Q: The target is Gamma-butyrobetaine hydroxylase-like N-terminal domain-containing protein, from Burkholderiaceae.

Target sequence: MNAPEHVTIHAATERLSLTWRDGQTQWIDNATLRERCPCSTCRRLTHSGKAARIEPHLAIVDMQPMGYGVQIAFSDGHAQGIYPWDYLAGIA

Starting binder sequence: MRRLYNEVKAEVDKANAASGQDTVARLDKDGNISVSIDLTFKSGNVLRITFVQARSALEKRPKRNFGKLVAMAKAMVRKAQRKAAMQ

This is the structural model for those sequences.
Amino acid sequence: MNAPEHVTIHAATERLSLTWRDGQTQWIDNATLRERCPCSTCRRLTHSGKAARIEPHLAIVDMQPMGYGVQIAFSDGHAQGIYPWDYLAGIA
Amino acid sequence: MRRLYNEVKAEVDKANAASGQDTVARLDKDGNISVSIDLTFKSGNVLRITFVQARSALEKRPKRNFGKLVAMAKAMVRKAQRKAAMQ
């Protein structure tokens, strides 16, 4: 899946928005991104039925695009998640 | 908000001059300050990444939230330099 046209980090509302090439704009809370982090550690916790603790006011502090997706670093120090674009498109 | 925007723009302009990149600082009509960069992949697709700091956040905690904005602006310039060097 191709990258979106625009990714916006909204610091005050703690959300990410993605404007896809078909013109749709998607909004995802930072907490939802963290909760659904697809890294191996987070996937293991989900399979065991344990929810990750999501700190209040979680912020995105860095982004590293990689063509097929984006690595997102959060203010809790968690940066292991690489989110493919098709994975992001399927969130809420 | 004009004084804080001028400071962000000065940092962005300095970084752009040093790197040859076109990172953009913007102040909107509501007083929000943003920093954007365009990344071009080998496929030719362009992705714009924008970081927006709200006026209300800058007014409540100006030192902290201004610092986050400047830190993100610098990070965007460094990523553009890496991407350009690898293309």

A: Every structure and outcome here reflects how a prediction model sees the interface, and none is a laboratory measurement.

Q: What do the binder substitutions V46E and K79V do together?

A: Predicted binding is about the same, so the starting design stays. Position 46 loses a backbone hydrogen bond to target Arg21. In the binder's third helix, Val79 gives up lysine's salt bridge to target Asp62 and its contacts with Met63, resting against Gln64 and Pro65 instead. The new packing may offset the losses.

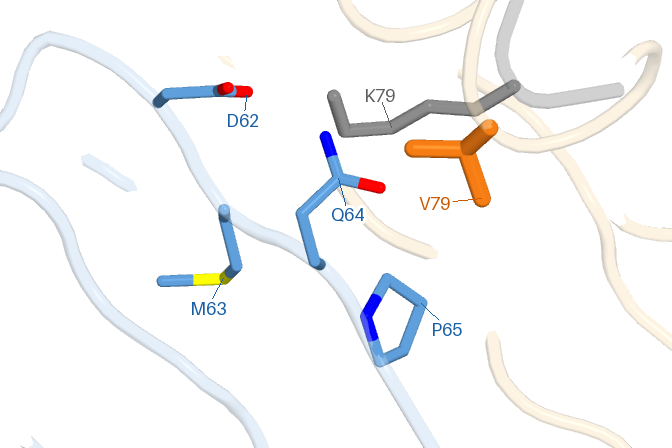
K79V beside target Asp62, Met63, Gln64 and Pro65, with the old side chain gray, the new one orange and target residues blue. These views use one predicted model apiece and draw its polar contacts as dashes; the discussion ignores those that don't recur across predictions.

Q: What about T50W with A75R?

A: Predicted binding is weaker. Binder Thr50, in the third strand, pairs with the backbone of target Val7 and Ile9. Tryptophan preserves that pairing but loses threonine's hydrogen bond and packing with target His6. That may outweigh the salt bridge binder Arg75 gains to target Asp62, though either substitution could be responsible.

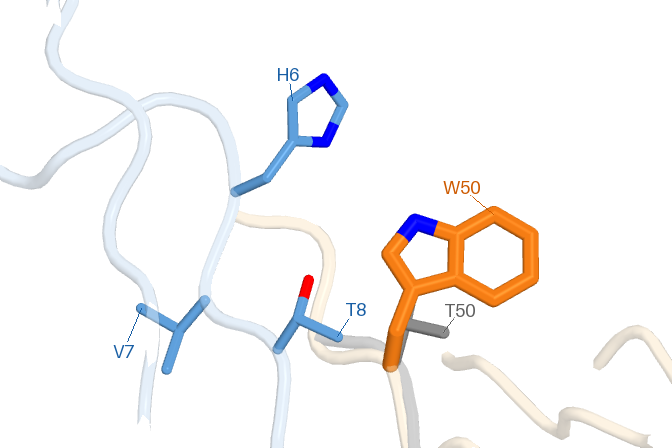
T50W beside target His6, Val7 and Thr8.

Q: And L47Y with R48Y?

A: This pair makes predicted binding far weaker. Binder Leu47 nestles among target Pro4, His6, Val7, Pro65 and Trp85; tyrosine retains only Trp85 of these and adds Ala3 and Glu5. Binder position 48 keeps its contacts, so the visible disruption centers on 47, without clearing R48Y.

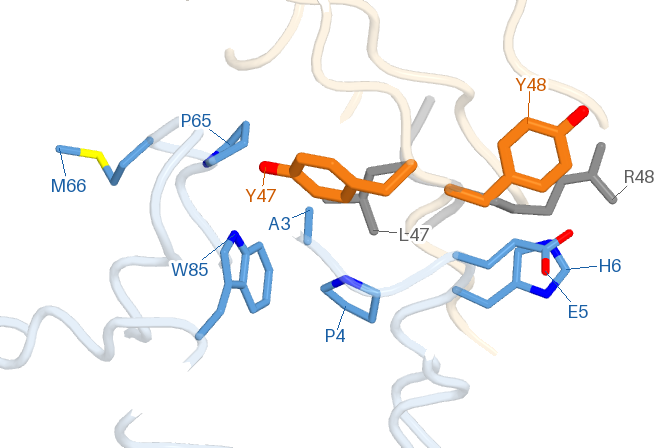
L47Y and R48Y with target Pro4, Glu5, His6, Pro65 and Trp85.

Q: How do I49Y and F51E fare?

A: Binding is predicted to be far weaker. In the binder's third strand, Tyr49 trades target Pro65 for Ile9 and Met63, while Glu51 keeps target Ile9 but loses Ala11. Extra bulk at 49 or a charge against nonpolar residues at 51 could account for it.

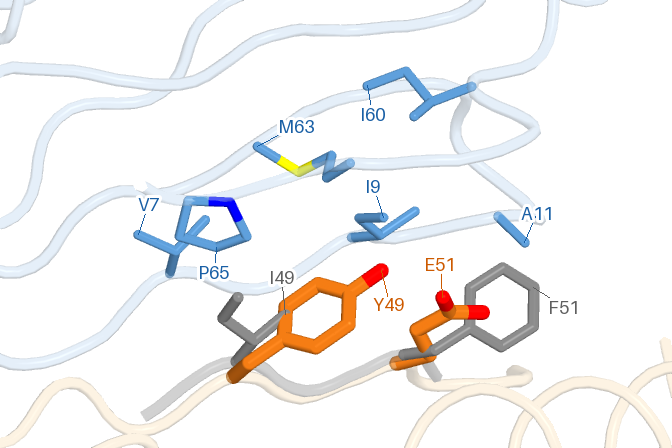
I49Y and F51E with target Ile9, Ala11, Met63 and Pro65.

Q: What happens with F51Y and V52E?

A: Predicted binding is far weaker. Originally, binder Phe51 lies against target Ile9 and Ala11, and binder Val52 pairs with their backbone. The variant cannot be placed reliably on the target, so its contacts offer no explanation.

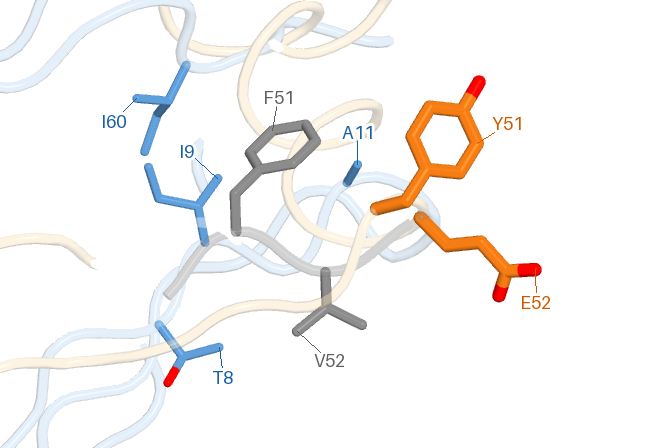
F51Y and V52E laid onto the earlier design's pose, near target Thr8, Ile9 and Ala11.

Q: What does Q53E do alone?

A: It leaves predicted binding essentially unchanged. Binder Gln53 only grazes target Ala11 and Ala12. Glutamate adds a hydrogen bond to the Ala12 backbone, with no evident benefit.

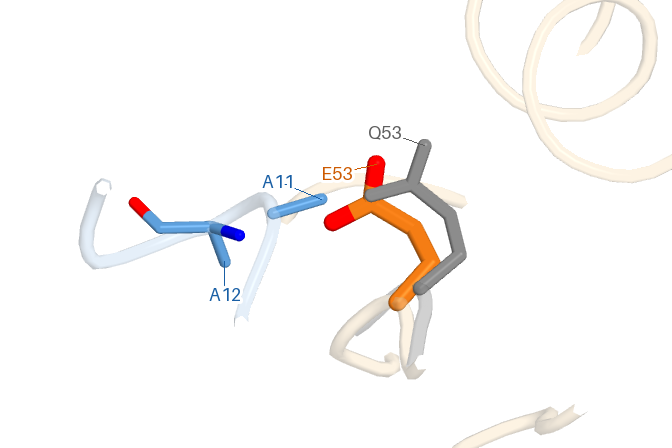
Q53E beside target Ala11 and Ala12.

Q: And L47Y by itself?

A: The prediction is weaker binding. Tyrosine keeps target Pro65 and Trp85 but exchanges Pro4, His6 and Val7 for Ala3 and Glu5. Binder Thr50 also loses its hold on target His6. In this design, leucine seems to fit the largely nonpolar patch better than the larger ring does.

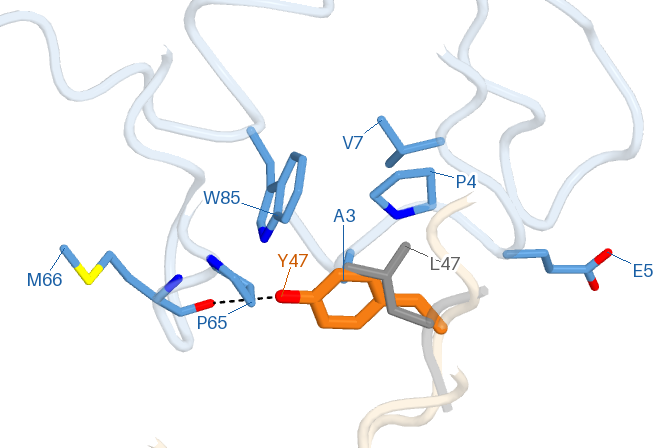
L47Y among target Ala3, Pro4, Glu5, Val7, Pro65 and Trp85.

Q: What comes of L39Y with Q53L?

A: Together they weaken predicted binding. Position 39, in the binder's second strand, still touches target Pro65, and binder position 53 remains peripheral. Binder Lys79, however, loses its hydrogen bond and packing with target Met63 and meets Gln64 instead, so the cost may be indirect.

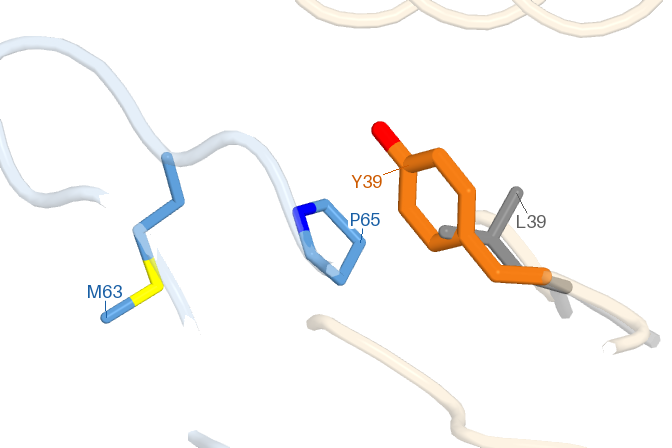
L39Y beside target Met63 and Pro65.

Q: How about F41S?

A: Predicted binding holds level, and the starting design remains the best design so far. Serine loses phenylalanine's contacts with target Pro65 and Gly67, and binder Leu47 loses target Val7. Those contacts appear dispensable here.

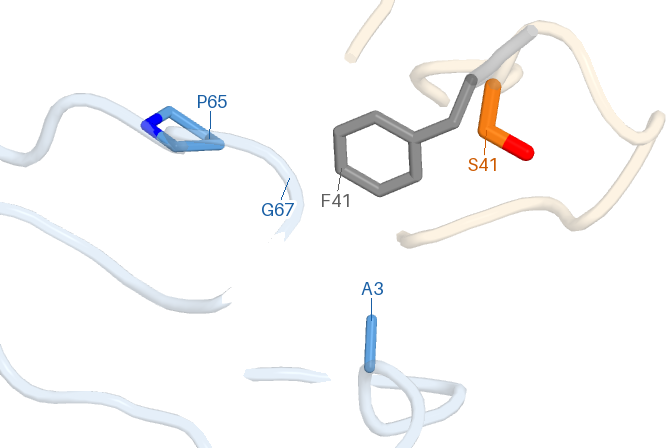
F41S near target Ala3, Pro65 and Gly67.

Q: What does F66V do?

A: Predicted binding is stronger, making this the best design so far. Neither residue at this third-helix position touches the target steadily. Elsewhere, binder Val52 gains contact with target His10, and binder Lys79 with target Gln64. The smaller side chain may let the binder settle differently, but the contacts do not establish why it helps.

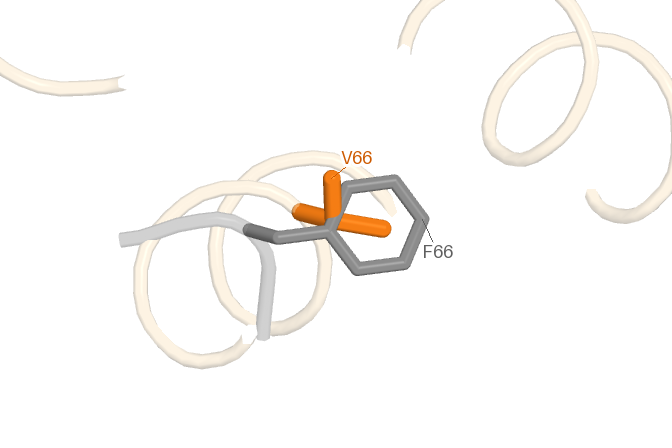
F66V, with no target residue close enough to be drawn.

Q: With F66V carried forward, what about A15L and N45R?

A: There is no appreciable change in predicted binding, and neither is kept. Position 15, in the binder's first helix, has no steady target contact either way. Binder Arg45 lies against target Asn2 and Arg21, which asparagine only brushes, but repulsion between the two arginines may cancel any gain.

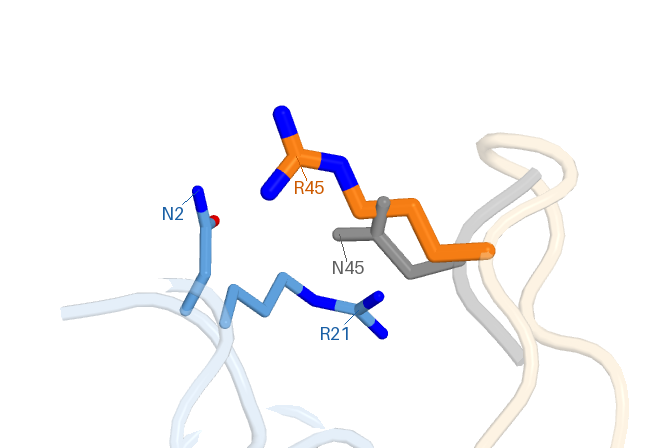
N45R beside target Asn2 and Arg21.

Q: And F51Y with K79M?

A: This variant has stronger predicted binding and becomes the best design so far. Binder Tyr51 covers target Ile9 and Ala11 as phenylalanine does. Binder Met79 loses the salt bridge to target Asp62, but lies against Met63 and Pro65 and makes a backbone hydrogen bond to Gln64. Binder Ile49, Met72 and Arg82 also gain contacts.

A flexible nonpolar side chain plausibly suits that Met63 and Pro65 surface, although neither substitution can be credited alone. Since tyrosine is acceptable here, V52E becomes the likelier culprit in the earlier pairing with F51Y.

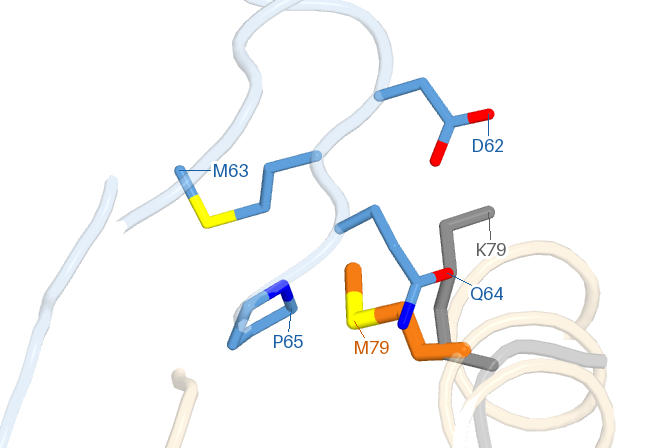
K79M beside target Asp62, Met63, Gln64 and Pro65.

Q: Building on F66V, F51Y and K79M, what does N45D do?

A: Predicted binding is much the same. A hydrogen bond to target Arg21 becomes a salt bridge. Even complementary charge brings no clear advantage, perhaps because water competes for this loop residue.

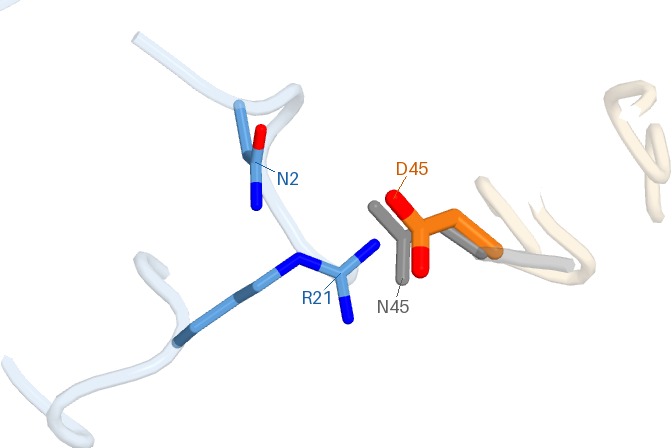
N45D beside target Asn2 and Arg21.

Q: What about V52N with M79A?

A: The pair makes little difference to predicted binding. Binder Asn52 loses contact with target His10 but still pairs with Ile9 and Ala11. Binder Ala79 loses target Met63 and Pro65 but keeps its backbone hydrogen bond to Gln64. The surviving backbone bonds may explain the tolerance, and methionine's packing looks nonessential.

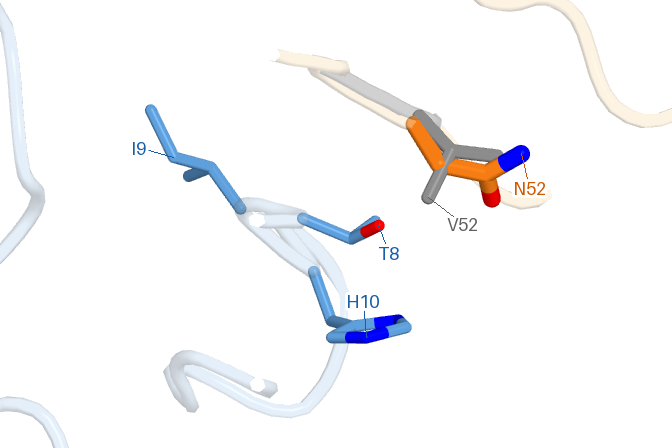
V52N beside target Thr8, Ile9 and His10.

Q: How do M79D and K83A compare?

A: Predicted binding is on a par with the best design so far. Binder Asp79 loses methionine's packing and sits near the like charge of target Asp62, yet retains the backbone bond to Gln64. Binder position 83 hardly reaches the target either way. Binder Phe41 and Leu47 also lose target Pro65, so the contacts leave the lack of a penalty unexplained.

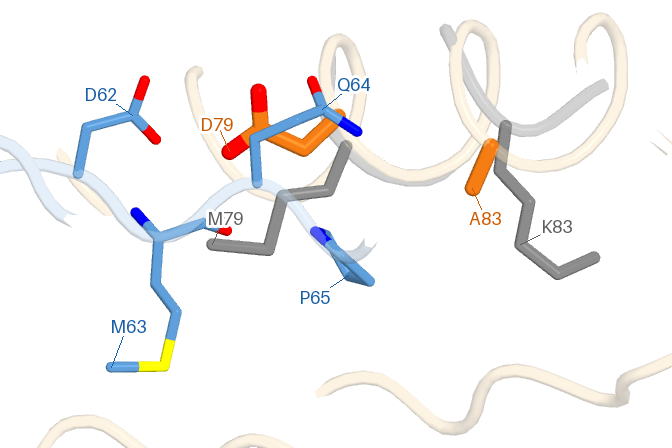
M79D and K83A near target Asp62, Met63, Gln64 and Pro65.

Q: And L47Y with M79N?

A: Predicted binding stays roughly level. Binder Tyr47 again loses target Pro4, His6 and Val7, but now hydrogen-bonds to the Met66 backbone. Binder Asn79 bonds to target Asp62 and Met63, and binder Asn45 to target Ala3 and Gly67. These hydrogen bonds may compensate for lost packing, suggesting that tyrosine's cost depends on its surroundings.

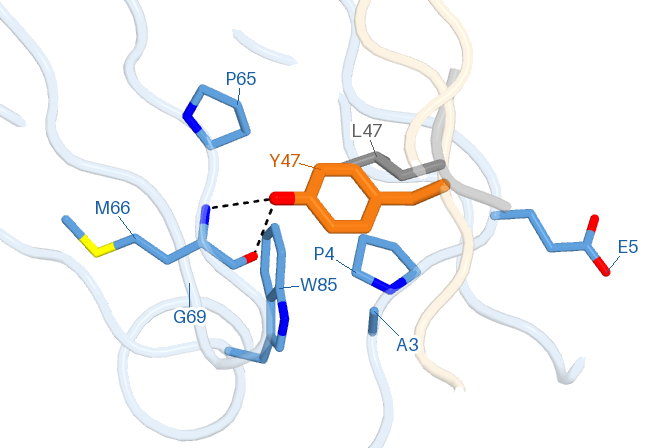
L47Y among target Ala3, Pro65, Met66 and Trp85.

Q: What does V46N do?

A: It has no notable effect on predicted binding. Valine and asparagine both merely skim target Pro4 and Glu5, so this side chain probably contributes little.

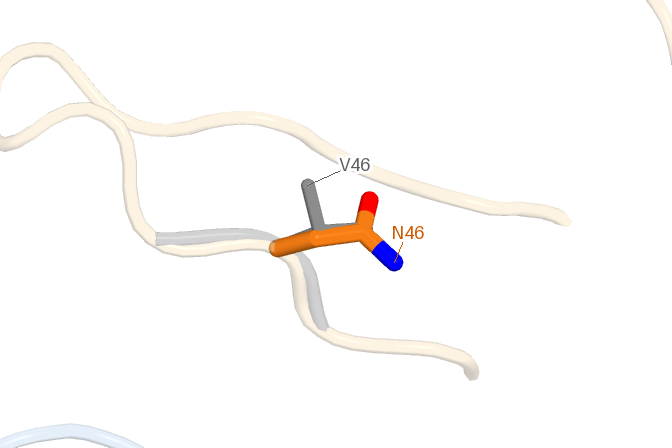
V46N, with no target residue close enough to be drawn.

Q: Which design is best overall?

A: The one carrying F51Y, F66V and K79M. Its predicted binding is far stronger than the starting design's, and its interface is modelled with confidence.

Its sequence: MRRLYNEVKAEVDKANAASGQDTVARLDKDGNISVSIDLTFKSGNVLRITYVQARSALEKRPKRNVGKLVAMAKAMVRMAQRKAAMQ

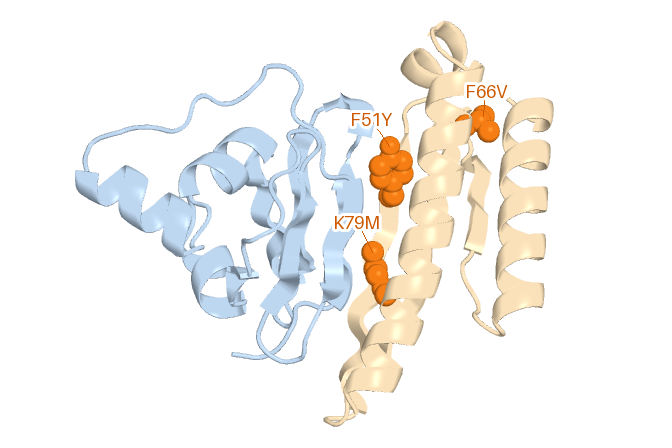
The whole final complex, with the target pale blue, the binder pale orange and side chains that differ from the start as orange spheres.

Q: What does this target want from a binder?

A: The predictions favor a strand whose positions 48, 50 and 52 pair with the backbone of target Glu5, Val7, Ile9 and Ala11. Along that binder strand, they favor leucine at 47 for the patch around target Pro65 and Trp85, isoleucine at 49, threonine at 50 to bond with target His6, and an aromatic ring at 51 over target Ile9 and Ala11.

In the binder's third helix, valine is preferred to phenylalanine at 66, despite making no steady target contact. Methionine at 79 belongs to the best design, but that position accepts varied side chains. The substitutions at binder positions 41, 45 and 46, and Q53E, change little.

The predictions caution against larger rings at binder positions 39 and 47 through 50, and against glutamate at 51 or 52. Most of those warnings come from paired substitutions; only L47Y weakens predicted binding in isolation, and even it is tolerated in another setting.